A proline, its side chain curled back onto its own backbone, lies under the binder's third helix. It belongs to the target, a sporulation initiation factor Spo0A C-terminal domain-containing protein from a Clostridiaceae bacterium. All structures and binding effects here are computed from modelled interfaces, not measured.

Target: MMQIYPEVLIRSILGPGRGNTRPFAYAVYITAERLFAQHMTIDELLFTKDIYCAVAKRLGGHPDSITRQIERVAGRCREKLCKEGLSRRYLGRAGGGSCSPHMLIICFAVYAYLGTPFYEALSLYPELFAGRPPRGAHVAAAPRLCASGPKGESPAP

Starting 88-residue minibinder: SERPRRAAERLVRELVREARRRARREGISLDRAMREVFRDYLEMLDRAYGRILDSADIAAVKRRLRRLFASDRVRRVLARVQAEERAA

Every mutation is in the binder.

## Variant 1

Think of Arg47→Val with Arg64→Val as a predicted downgrade to binding. No reliable pose emerges. Arg47 only grazes target Asp43, but Arg64 lies against target Pro126 and hydrogen-bonds to the backbone of Leu124. Valine cannot make that side-chain bond, which may be the greater loss.

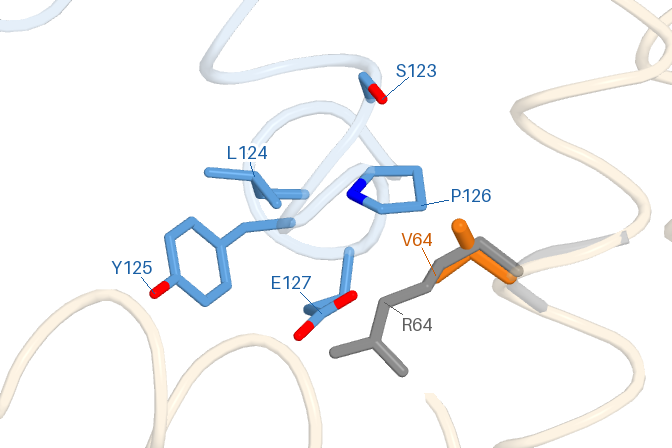
Arg64→Val laid onto the earlier pose near target Leu124 and Pro126, with the old side chain gray, the new one orange and target residues blue. In every panel, a dashed line is a polar contact in that particular model; only those that persist from model to model count as bonds in the text.

## Variant 2

If the binder takes on Tyr49→Phe, Arg51→Lys, Asp57→Phe and Leu65→Gly, its engagement will likely be impaired. The pose is uncertain. The mutations remove the hydroxyl that bonds to target Phe129's backbone, the salt bridge to target Arg93 and a side chain covering target Pro126. Any of these could matter.

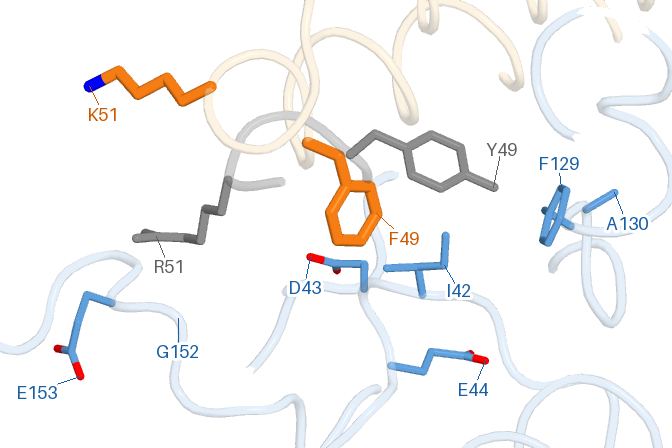
Tyr49→Phe and Arg51→Lys laid onto the earlier pose near target Ile42, Phe129 and Glu153.

## Variant 3

Built from the starting design, the variant with Ala8→Ser, Ile52→Phe, Ser55→Ala and Leu65→Lys is the weaker binder by prediction. It finds no dependable placement. Originally Ala8 touches target Glu127, Ile52 meets Ile42 and Met103, and Leu65 rests on Pro126. The cause cannot be isolated.

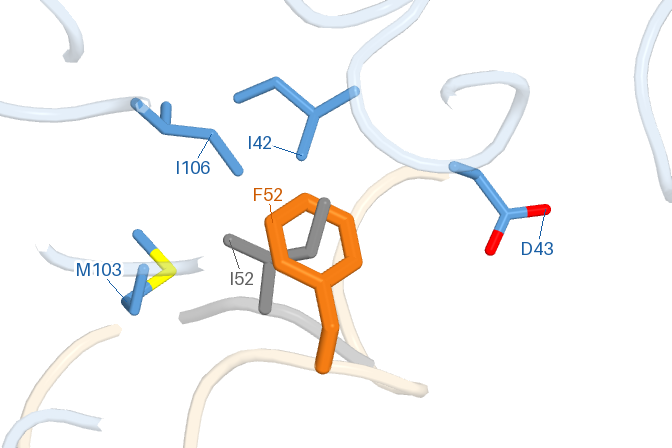
Ile52→Phe near target Ile42, Met103 and Ile106.

## Variant 4

With Ile52→Phe alone, the modelled interaction is greatly strengthened. This loop residue keeps its contacts with target Ile42 and Met103 and extends to Asp43 and Ile106. The backbone of binder residues 49 to 51 also gains hydrogen bonds to target Asp43. The larger ring probably covers the hydrophobic patch better and settles the loop. This becomes the best design so far, and it points to the other mutations as variant 3's trouble.

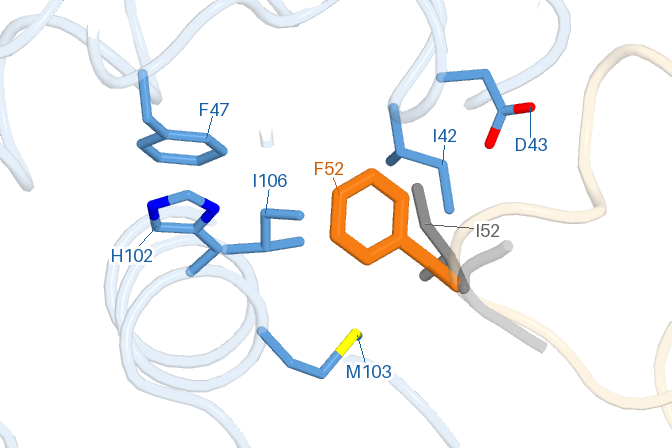
Ile52→Phe among target Ile42, Asp43, Met103 and Ile106.

## Variant 5

Honestly, the Glu18→Tyr and Tyr41→Arg mutant looks like a predicted improvement. The pose shifts. On helix 1, Tyr18 trades glutamate's contact with target His138 for packing on Pro133 and Pro134, a natural pairing of rings. On helix 2, Arg41 keeps the hydrogen bond to target Ala130's backbone and adds one to Arg132's. Both mutations carry forward and share the credit.

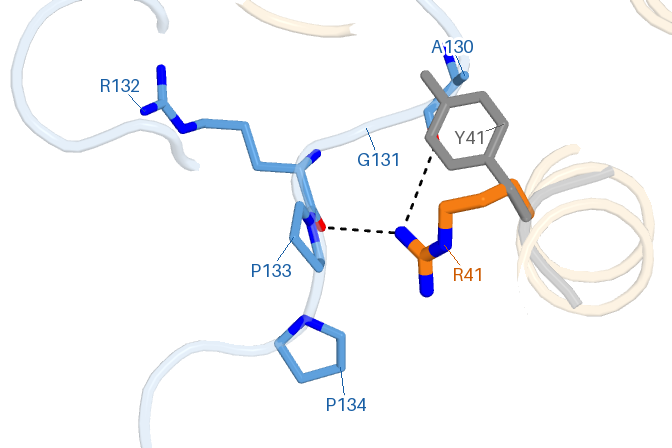
Tyr41→Arg beside target Ala130 to Pro134, with the old binder laid onto the new pose.

## Variant 6

With the best design so far as the baseline, Ser1→Met, Arg3→Ala, Val12→Ile and Leu65→Arg sharply lower predicted affinity. Ala3 cannot make arginine's hydrogen bonds to the backbone of target Met1 and Tyr113. Arg65 gives up leucine's packing on target Pro126, Glu127 and Ala130. Met1 of the binder makes no lasting contact, while Ile12 stays on target Glu127. The shifted binder seems to have lost anchors on both helix 1 and helix 3.

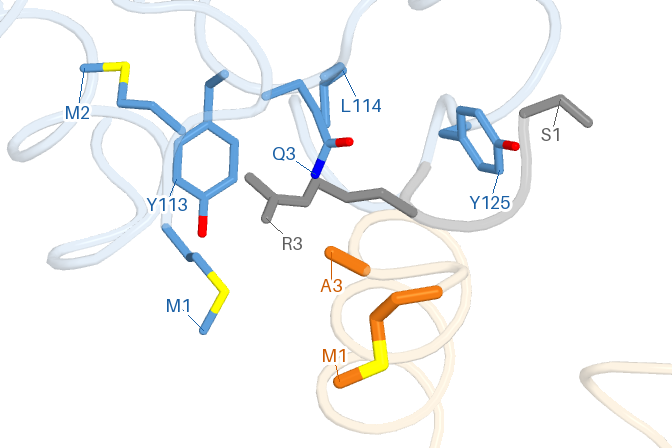
Arg3→Ala and Ser1→Met near target Met1, Gln3 and Tyr113.

## Variant 7

Think of Arg3→Met with Arg47→Ile as a large predicted downgrade. The binder adopts a different pose. Its Met3 has no guanidinium group to bond with the target backbone and loses steady contact. Ile47 swaps a salt bridge with target Asp43 for packing on Ile42, Phe118 and Leu122, which apparently does not compensate.

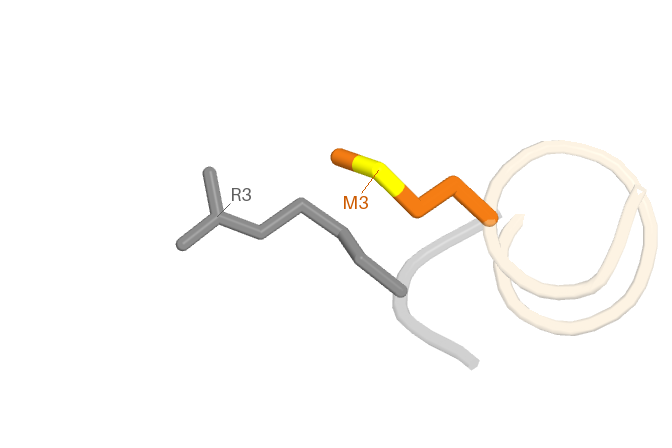
Arg3→Met with the old binder laid onto the new pose and no target residue close enough to draw.

## Variant 8

If the binder takes on Met44→Val, Leu45→Ile, Phe52→Lys and Leu68→Val, its engagement will likely be preserved. Lys52 keeps target Ile42 but loses Met103 and Ile106. Val44 and Ile45 both touch target Ala130, and Val68 moves from Glu127 to Pro126. New helix 1 contacts may offset the missing ring, though that is uncertain. The best design so far stays unchanged.

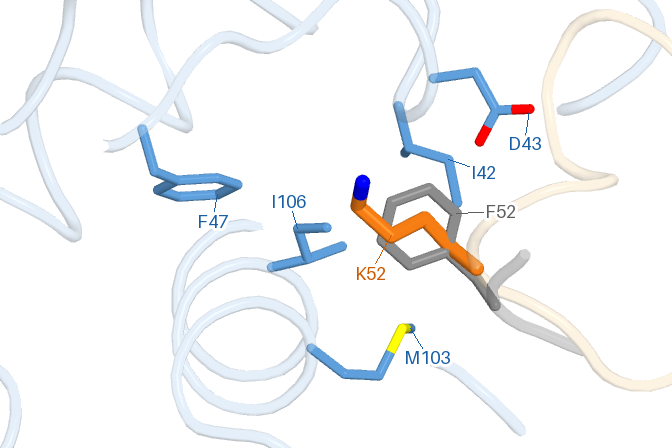
Phe52→Lys near target Ile42, Met103 and Ile106.

## Variant 9

The variant with Arg5→Gly, Leu11→Tyr, Tyr18→Phe and Leu68→Lys is predicted to bind more weakly than the best design so far. As the pose shifts, Tyr11 moves from target Arg132 to Glu127 and Ala130, and Phe18 loses Pro134. Lys68 gains a salt bridge with target Glu127, to no net benefit. Gly5 may also loosen helix 1, since glycine is a poor helix former.

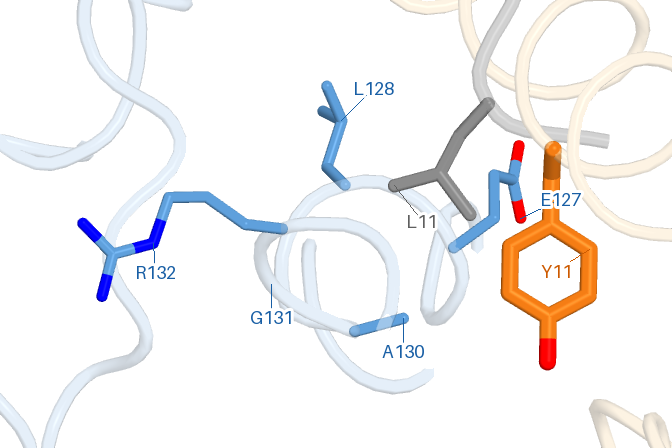
Leu11→Tyr near target Glu127, Ala130 and Arg132.

## Variant 10

In the Pro4→Val and Val61→Asp variant, the predicted interaction is greatly weakened. No convincing pose remains. Pro4 had rested on target Leu114 and Tyr125, and Val61 on Leu122. Placing a carboxylate against leucine is the likelier problem, because the charge would lose water without gaining a partner.

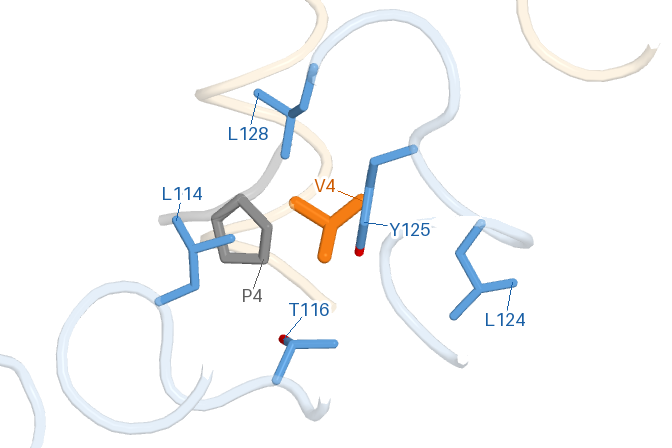
Pro4→Val laid onto the earlier pose near target Leu114 and Tyr125.

## Variant 11

Honestly, the Glu26→Leu and Tyr49→Lys mutant looks like a wash in the prediction. Position 26 has no steady target contact either way. Lys49 abandons tyrosine's packing on target Ile42 and Phe129 and just brushes Asp43. Meanwhile Arg51 bonds to target Asp43's backbone and Phe52 reaches His102, perhaps making up the difference. Neither mutation is kept.

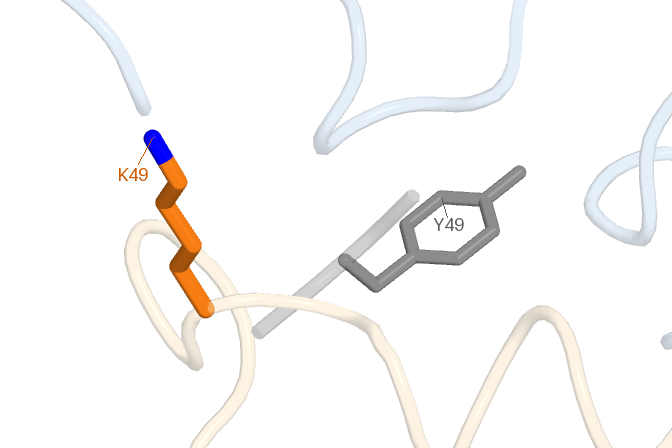
Tyr49→Lys with the old binder laid onto the new pose and no target residue near enough to draw.

## Variant 12

Against the best design so far, Tyr18→Leu with Asp57→Glu lowers predicted affinity. Glu57 preserves the salt bridge to target Arg93, but Leu18 loses hold of Pro133 and Pro134 as the pose shifts. That suggests these target prolines prefer tyrosine's broad, flat face.

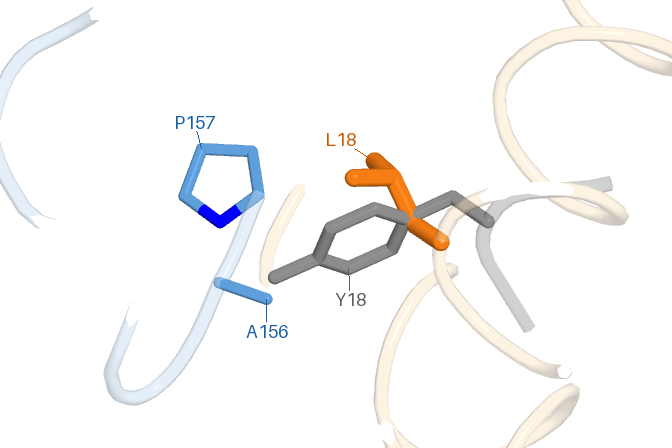
Tyr18→Leu near target Ala156 and Pro157, with the old binder laid onto the new pose.

## Variant 13

Think of Ala8→Val with Met44→Arg as a predicted upgrade. Val8 touches only target Glu127, whereas alanine also met Tyr125 and Leu128. Arg44 leaves target Ala130 for Pro134. In the shifted pose, Ala7 settles on target Glu127 and Leu128, and Arg10 on His39. The gain may come from this reseating of helix 1, although other contacts are lost. Both mutations carry forward.

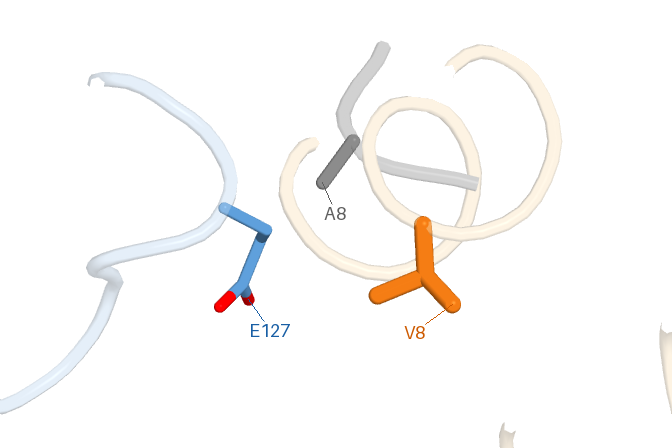
Ala8→Val beside target Glu127, with the old binder laid onto the new pose.

## Variant 14

If the binder takes on Leu65→Gln, its engagement will likely be impaired. Glutamine keeps target Pro126 but loses Ala130, and helix 1 rearranges its contacts as the pose shifts. A polar amide probably suits this nonpolar spot poorly. That fits the earlier setbacks with glycine, lysine and arginine here, although those came with other mutations.

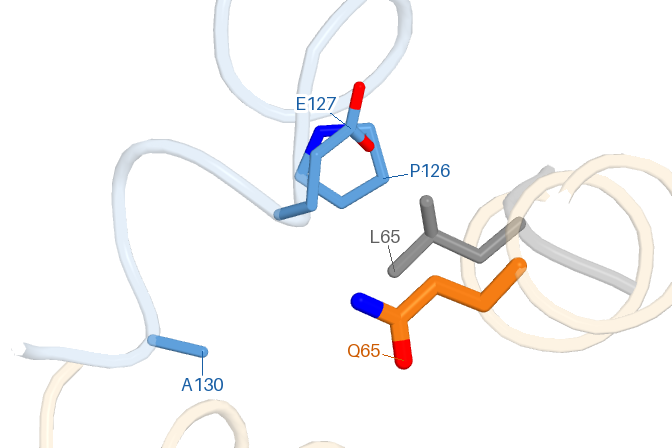
Leu65→Gln near target Pro126, Glu127 and Ala130.

## Variant 15

Built from the best design so far, the variant with Pro4→Ala, Arg5→Glu, Val16→Leu and Ala70→Arg is predicted to be the stronger binder. Ala4 touches target Glu127 where proline touched Tyr125. The other positions have no steady target contact before or after, so the contacts explain little. Better helix formation is one possibility. All four mutations carry forward.

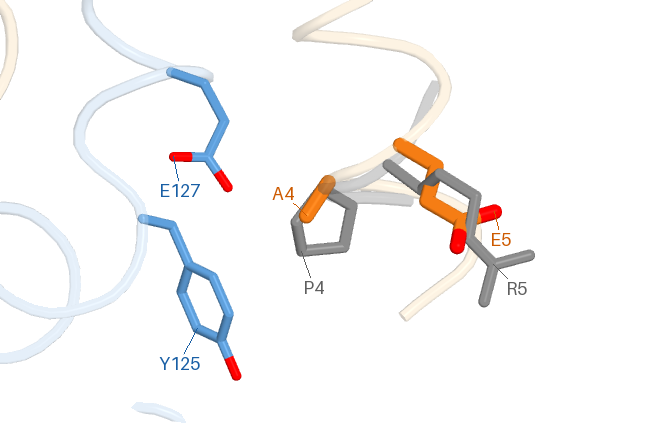
Pro4→Ala and Arg5→Glu near target Tyr125 and Glu127.

## Variant 16

In the Arg51→Lys and Leu68→Arg variant, the modelled interaction is weakened. Lys51 loses arginine's hydrogen bond to target Asp43's backbone. Arg68 packs on target Pro126 and forms a salt bridge with Glu127, but binder Arg73 loses its own bridge to that glutamate. The new charge seems merely to replace an existing partner.

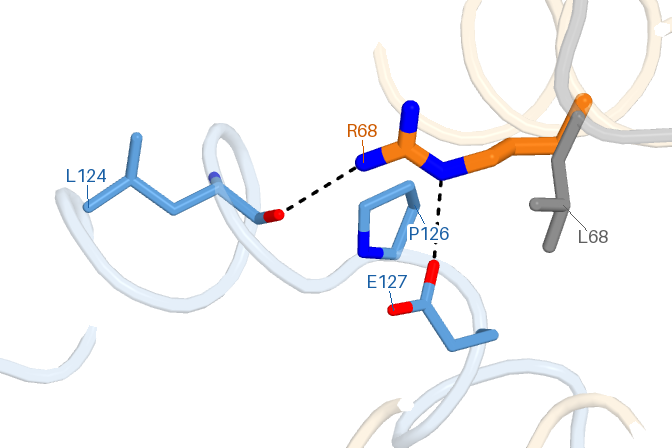
Leu68→Arg near target Pro126 and Glu127.

## What the target wants

The best design overall is variant 15, predicted to bind far better than the start, with a confidently modelled interface. It carries Pro4→Ala, Arg5→Glu, Ala8→Val, Val16→Leu, Glu18→Tyr, Tyr41→Arg, Met44→Arg, Ile52→Phe and Ala70→Arg.

Final sequence: SERAERAVERLVRELLRYARRRARREGISLDRAMREVFRDRLERLDRAYGRFLDSADIAAVKRRLRRLFRSDRVRRVLARVQAEERAA

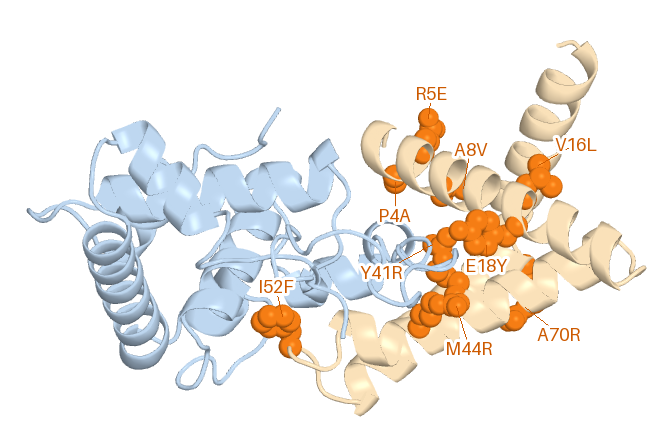
The final complex, with the target pale blue, the binder pale orange and side chains that differ from the start as orange spheres.

The predictions favor nonpolar side chains over the target's hydrophobic patches. The clearest cases, each tested alone, are Phe52 on target Ile42, Met103 and Ile106, and Leu65 on target Pro126 and Ala130. Val61 on target Leu122 and Tyr18 on target Pro133 have support only from combined mutations.

Around these patches, the predictions favor arginines that reach the target backbone: Arg3 to Met1 and Tyr113, Arg41 to Ala130 and Gly131, and Arg51 to Asp43. The final model also pairs binder Asp57 with target Arg93, and binder Arg73 with target Glu127. Positions 49 and 52 each tolerate lysine alongside other mutations, without a gain.

The predictions argue against polar or charged residues at position 65 and, less firmly, against aspartate at 61, replacing Arg3, or adding a positive charge at 68 to pair with target Glu127.